Scientist: The target is a phage tail assembly chaperone from Pseudomonas.

Target sequence: MMNIALVQDNLVVGLAMGDSLGEPIPEGMPVAIGWRFEGGQFSESLSVPVPVDQLAALERDWRDAEVSSTEWLVTRHRDEQDLQRATTLSSEQFAEVLTYRQELRDWPQSPDFPDREHRPIAPAWIAKQSQ

Starting nanobody, numbered sequentially along the chain: QVQLQESGGGLVQPGGSLRLSCSASGSTSNILNYGWYRQALGKQRELVANIWTSGTINYIDSVKGRFTISRDNAKNMVYLQMNSLKPEDTAVYFCNAEEYDRDTYLITESYWGQGTQVTVSS

Co-folded model of the target and the binder:
Amino acid sequence: MMNIALVQDNLVVGLAMGDSLGEPIPEGMPVAIGWRFEGGQFSESLSVPVPVDQLAALERDWRDAEVSSTEWLVTRHRDEQDLQRATTLSSEQFAEVLTYRQELRDWPQSPDFPDREHRPIAPAWIAKQSQ
Amino acid sequence: QVQLQESGGGLVQPGGSLRLSCSASGSTSNILNYGWYRQALGKQRELVANIWTSGTINYIDSVKGRFTISRDNAKNMVYLQMNSLKPEDTAVYFCNAEEYDRDTYLITESYWGQGTQVTVSS
């Protein structure tokens, strides 16, 4: 008798012993329920949640990326002011981006941190900016 | 895609030391966890040590106090310093990297190197 994986929609849904109703498991391979079977090959499913104790580090990385990605808006505005040109952002928009960036800096200190559902929300107009 | 390349394996007498290196290349920005695994002849691959991007480190009991995992983020290198080696440490050692999806916070991919042989024998 050989170990058999019962496969449905490329997913191992059961384990059995026998020779008739499933896909044979290679000797020594630790196939488990939740593994995938595609193209005659077993592979371990990797779609599992990131451990809770790692979430704070991931949220700091996201925050750092958001601060970095918005830096050019601040630089452009201040360059335009220094050159005494009409600014692309209004003074209200500039204040909004500075406020958002400060909320990002404060995010790790929020009682809601690191819940990504409660992240600071970017001003909607930022997505329309190009440079 | 991430490519991993191990080096530093070899033959050493009991009580000796080796330092394994793993070079990571490609799209490494979403790697959450690096690990060292080993596979002795006729056995299943087993975790030896891992290091999360947070800096959290784990070891299996049989190597605690003898092995040290570390990483150099600037060089995309992961190291395993192996001291006080024993014959039971003989195995092919593999570098592993786990990638996560920033949108879902799921671990979605696992990458493996080709392995480097460590043999501890008199």

Colleague: All structures and all changes in binding discussed here are computed predictions, and none has been checked by measurement.

Scientist: The first trial changes S to Q at position 54, in the binder's CDR2. What happens?

Colleague: Predicted affinity stays about the same, so the starting design remains the current lead. The serine hydrogen-bonds to target Q54, and the longer glutamine keeps that bond while also packing against the residue. The pose shifts, adding a salt bridge from binder D103 to target R119 but separating binder L106 from target V48.

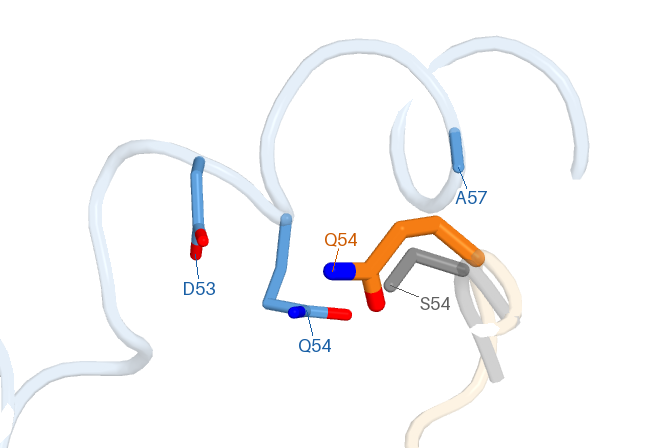
S to Q at position 54, overlaid near target D53, Q54 and A57, with the old side chain gray, the new one orange and target residues blue. Here and below, any dashes link polar atoms that lie close in one sampled model; the text follows the consensus of the predictions, so the two can differ.

Scientist: What about Y to F at position 100, D to N at 103 and L to I at 106, all in CDR3?

Colleague: There is little change in predicted affinity, and none is kept. Without the hydroxyl, binder F100 still rests against target V50 and L58, and binder N103 retains the backbone hydrogen bond to target R116. The isoleucine adds target S47 to the contacts with V48 and P49.

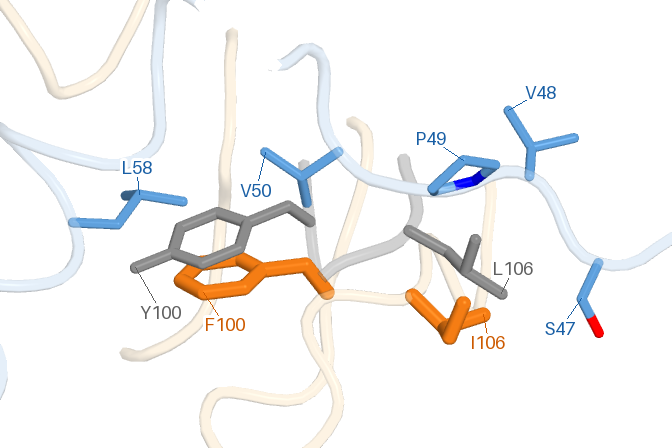
L to I at position 106 and Y to F at 100, with target S47 through V50 and L58.

Scientist: And S to W at position 54, with T to L at 108 in CDR3?

Colleague: Predicted affinity decreases, so both are dropped. Binder S54 hydrogen-bonds to target Q54, while binder T108 has no stable partner. The variant cannot be placed reliably. A bulky indole may fit poorly at that polar contact, but either substitution could be responsible.

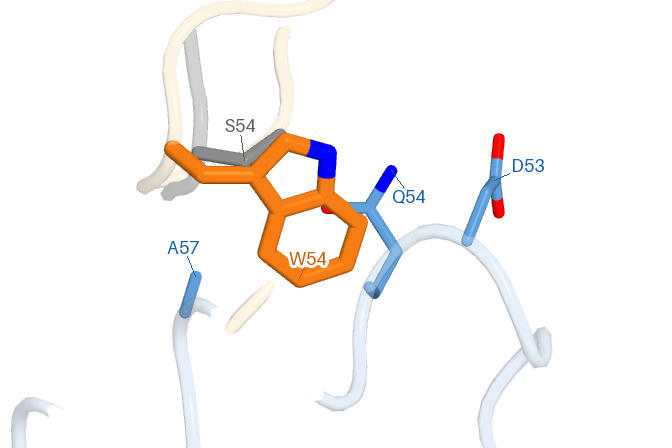
S to W at position 54, laid onto the earlier pose near target D53, Q54 and A57.

Scientist: How does I to L at position 107, in CDR3, fare alone?

Colleague: It leaves predicted affinity essentially level and is not adopted. Both isomers pair their backbone with target V48 and pack against V48 and V50, so either aliphatic shape seems to fit. Binder Y105 loses its packing with target L58 and its hydrogen bond to E59, at no evident net cost.

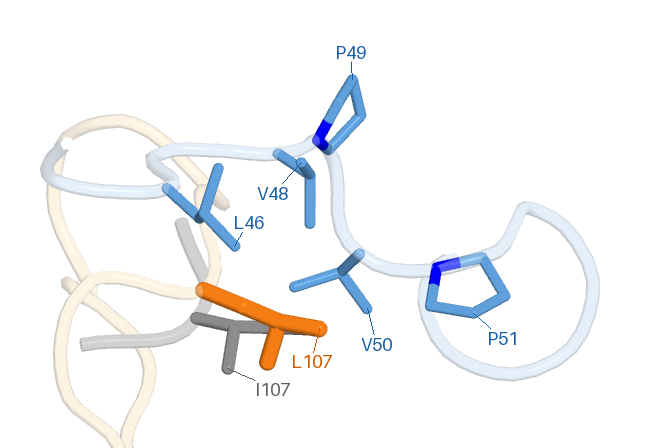
I to L at position 107, with target L46 and V48 through P51.

Scientist: Suppose W goes to V at position 52, in CDR2, and I to W at 107.

Colleague: Predicted affinity decreases sharply, and the current lead stands. In it, binder W52 lies against target P51 and Q54, and binder I107 against target V48 and V50. No dependable pose emerges for the variant, so I can only suggest that losing one ring, adding another, or both spoils the fit.

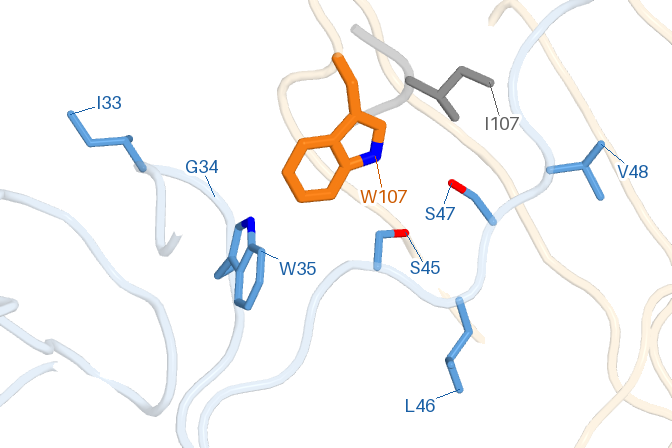
I to W at position 107, with target I33 through W35 and S45 through V48.

Scientist: What does D to Q at position 103 do?

Colleague: Predicted affinity holds steady, and aspartate stays. Both residues make a backbone hydrogen bond to target R116, which may explain why the negative charge is dispensable here.

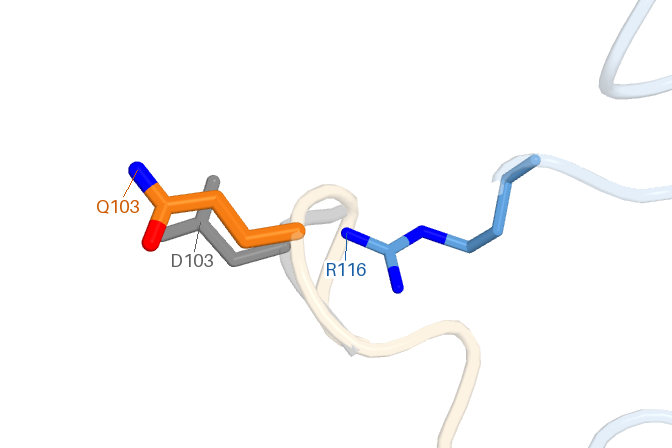
D to Q at position 103, overlaid beside target R116.

Scientist: Next is L to Y at position 32, in CDR1, with I to F at 107.

Colleague: The pair makes little difference to predicted affinity and is set aside. Binder L32 contacts target V50 and L58, whereas the tyrosine contacts target Q54, L58 and D61 and hydrogen-bonds to D61. Binder F107 leaves target V48 and V50 for R36. In the shifted pose, binder Y105 loses its hydrogen bonds to target V50 and R119, so gains and losses may cancel.

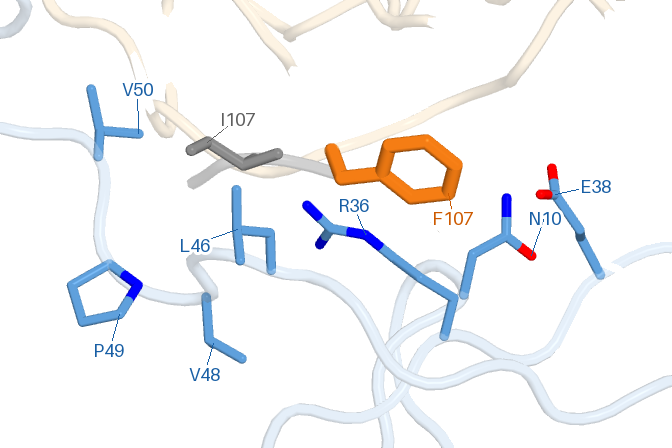
I to F at position 107, with target R36, E38, L46 and V48 through V50.

Scientist: What follows from W to T at position 52, L to E at 106 and I to F at 107?

Colleague: A large decrease in predicted affinity, so nothing carries forward. There is no trustworthy pose to inspect. The trial removes the ring beside target P51, puts a charge where leucine meets the nonpolar target V48 and P49, and enlarges the next side chain. Any of these could contribute.

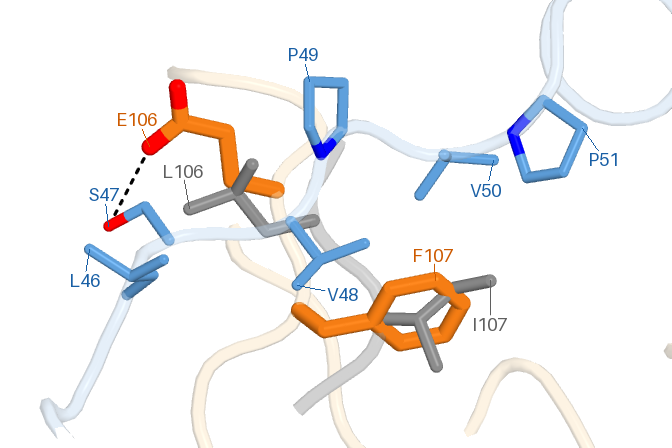
I to F at position 107 and L to E at 106, with target L46 through P51.

Scientist: And W to Y at position 52, Y to R at 100 and L to A at 106?

Colleague: Predicted affinity decreases, and all three are discarded. The variant's placement is uncertain. Arginine may suit the hydrophobic target V50 and L58 less well than tyrosine, and alanine offers less surface to target V48 and P49, but the effects cannot be separated.

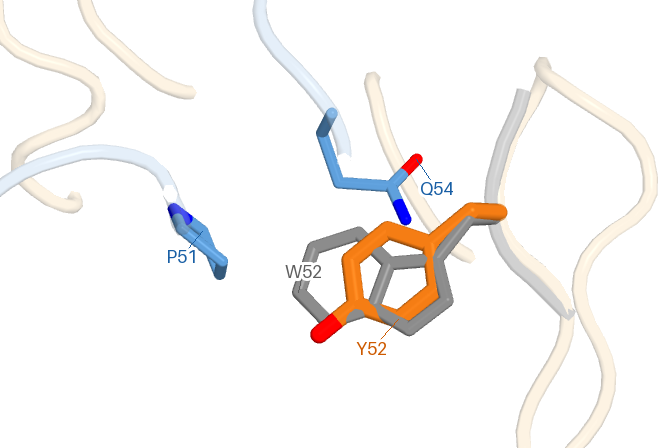
W to Y at position 52, laid onto the earlier pose near target P51 and Q54.

Scientist: What about L to I at position 106 by itself?

Colleague: Predicted affinity increases, making this the current lead. The beta-branched isoleucine keeps target V48 and P49 and also reaches S47. Binder L32 and S54 gain contacts with target Q54, and binder T53 with target L58, although binder I107 loses target V50. The benefit may come from this wider adjustment. The same substitution brings no gain alongside F100 and N103 in the binder, so context appears to matter.

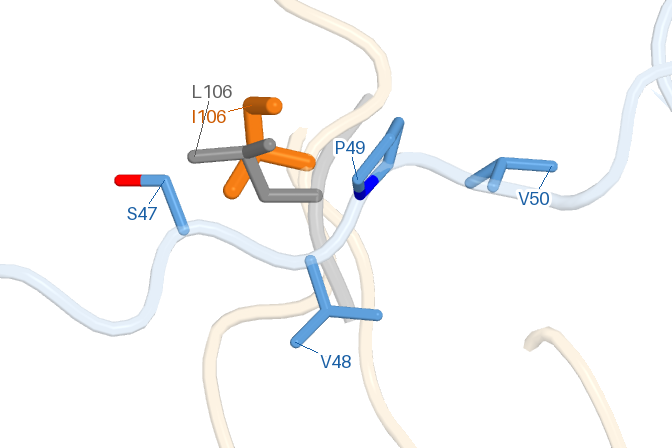
L to I at position 106, with target S47 through V50.

Scientist: On that background, take W to Y at position 52, Y to F at 100 and E to P at 109 in CDR3.

Colleague: Predicted affinity decreases steeply, leaving the current lead in place. The original rings contact target P51, Q54, V50 and L58, while binder E109 has no consistent contact. Proline restricts the backbone and might distort CDR3, but with combined substitutions and no reliable pose, that is conjecture.

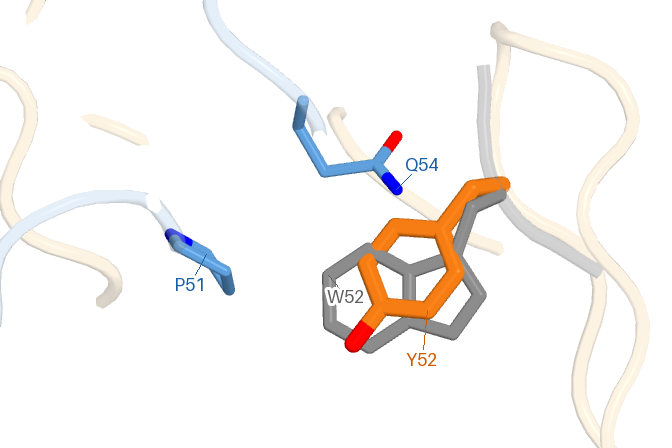
W to Y at position 52, superposed on the earlier pose beside target P51 and Q54.

Scientist: How about T to S at position 56, in CDR2, and D to E at 103?

Colleague: Predicted affinity is about unchanged, and neither is retained. Threonine and serine both just graze target Q54. Glutamate preserves aspartate's charge, its salt bridge with target R119 and its backbone hydrogen bond to target R116.

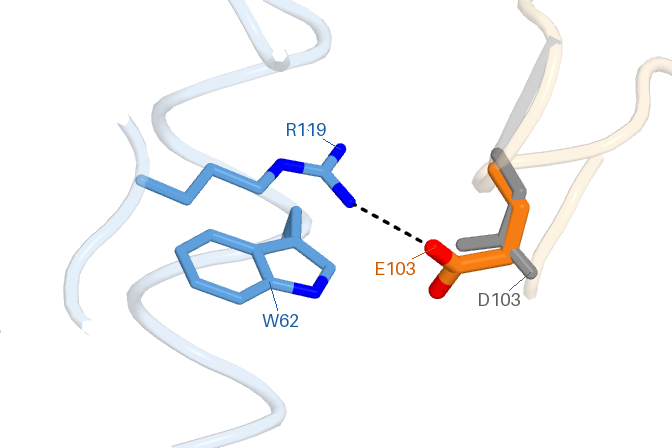
D to E at position 103, overlaid near target W62 and R119.

Scientist: Within CDR2, what comes of W to Y at position 52, T to S at 53 and N to D at 58?

Colleague: An increase in predicted affinity, so all three join I106 in the current lead. Tyrosine covers target P51 and Q54 as tryptophan does. Serine only brushes target L58 and D61, where threonine packs against L58, and binder position 58 has no persistent contact either way. Binder L32 gains target P51, while backbone hydrogen bonds from binder S54 and T104 disappear. These contacts do not clearly explain the gain.

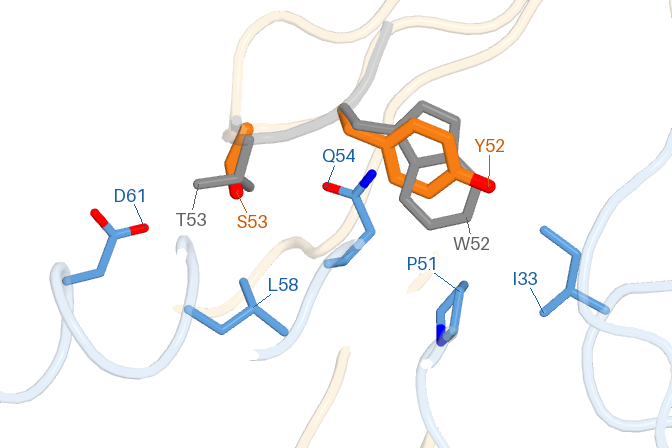
W to Y at position 52 and T to S at 53, overlaid near target P51, Q54, L58 and D61.

Scientist: Then S to E at position 53, with I to F at 107?

Colleague: Predicted affinity decreases greatly, and the pair is rejected. No convincing pose is found. Binder S53 lies near target D61, which could repel a glutamate, and phenylalanine might disturb the backbone pairing with target V48. The trial isolates neither possibility.

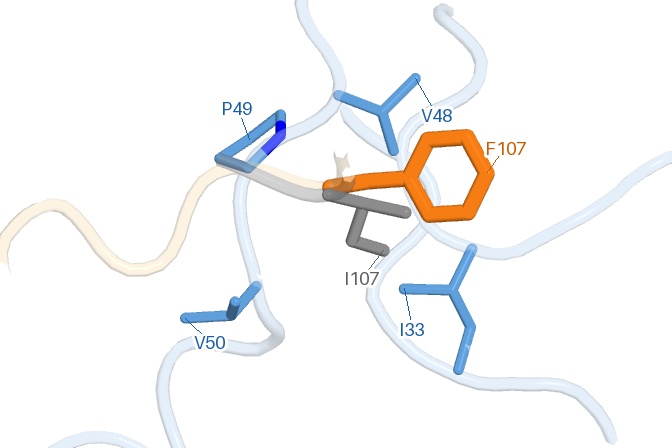
I to F at position 107, laid onto the earlier pose near target I33 and V48 through V50.

Scientist: What is the effect of R to G at position 102, in CDR3?

Colleague: It decreases predicted affinity, so arginine stays. The backbone hydrogen bond to target R119 survives and cannot account for the loss. Glycine may make the loop too flexible or remove useful side-chain surface.

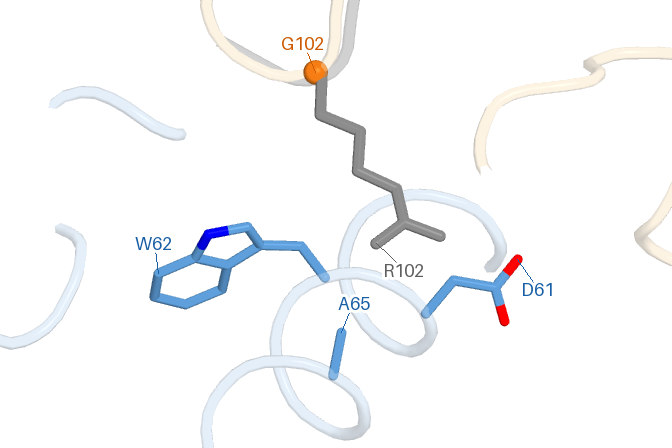
R to G at position 102, with target D61, W62 and A65.

Scientist: And E to K at position 98, in CDR3, with I to L at 106?

Colleague: Predicted affinity increases, and this becomes the current lead. Neither residue at binder position 98 holds a target contact, and the restored leucine keeps only target P49, giving up S47 and V48. The pose moves: framework residues L4 and Q39 of the binder reach target Q41 and G28, respectively, and binder I107 adds backbone pairing with target S47. The charge reversal may favor this arrangement indirectly, though it is not tested alone.

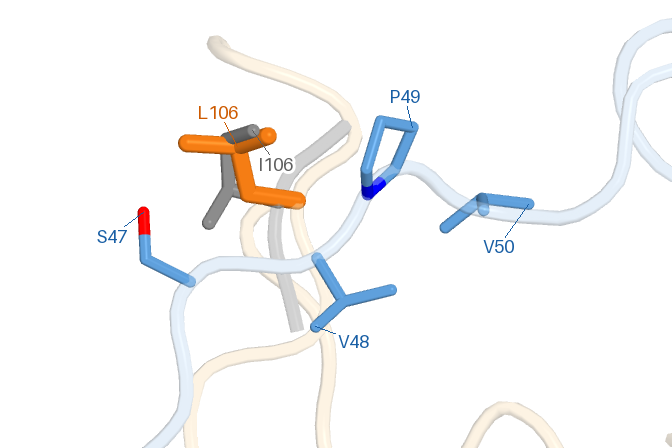
I to L at position 106, overlaid near target S47 through V50.

Scientist: In this setting, what does D to E at position 103 give?

Colleague: No appreciable change in predicted affinity, so aspartate remains. Either acid forms the salt bridge with target R119 and the backbone hydrogen bond to R116, suggesting room for the extra methylene.

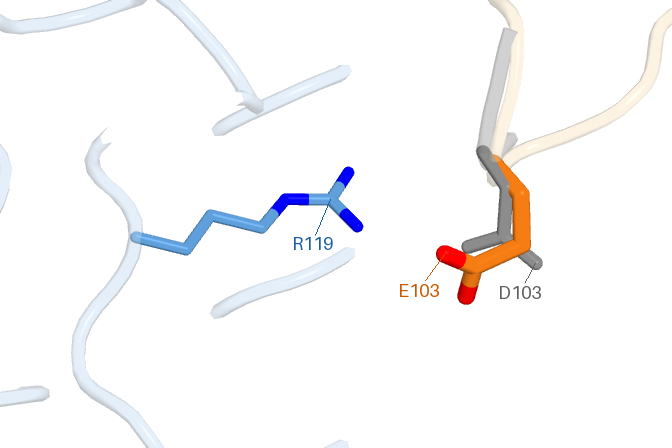
D to E at position 103, with target R119.

Scientist: Which design is best overall?

Colleague: The one carrying W to Y at position 52, T to S at 53, N to D at 58 and E to K at 98, with leucine back at 106. Its predicted affinity is far above the starting design's, and its interface is modelled with moderate confidence.

Final sequence: QVQLQESGGGLVQPGGSLRLSCSASGSTSNILNYGWYRQALGKQRELVANIYSSGTIDYIDSVKGRFTISRDNAKNMVYLQMNSLKPEDTAVYFCNAKEYDRDTYLITESYWGQGTQVTVSS

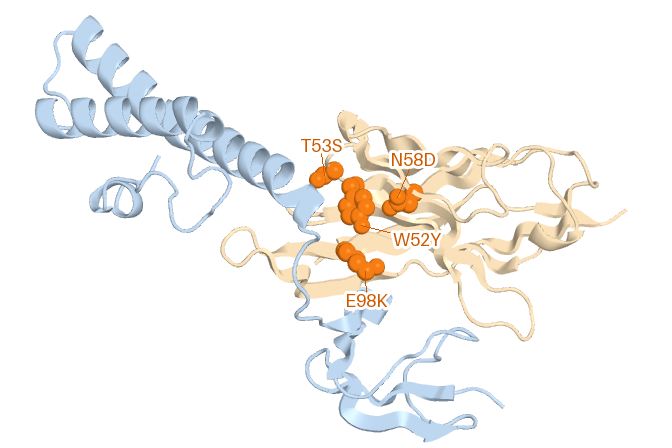
The whole final complex, with the target pale blue, the binder pale orange and side chains that differ from the start as orange spheres.

Scientist: So what does this target want from a binder?

Colleague: The predictions favor a CDR3 whose backbone, at binder Y105, I107, T108 and S110, pairs with the target stretch from E44 to V50. Binder L32, Y100 and Y105 supply nonpolar surface to the patch of target V50, L55 and L58, and Y105 also hydrogen-bonds to target E59 and R119. Binder framework residues extend the interface to target M29, W35 and Q41.

On the binder, they favor an aromatic ring at 52, a small residue at 53, a polar hydrogen-bonding one at 54, arginine over glycine at 102, and leucine or isoleucine at 106 and 107. Position 103 accepts acids or amides. D58 and K98 belong to favorable combinations, with their individual roles unresolved.

They argue against small residues at 52, tryptophan at 54 or 107, glutamate at 53 or 106, arginine at 100 and proline at 109, though each warning rests on combined substitutions. Phenylalanine at 107 also looks risky, being tolerated only alongside binder Y32 in a shifted pose.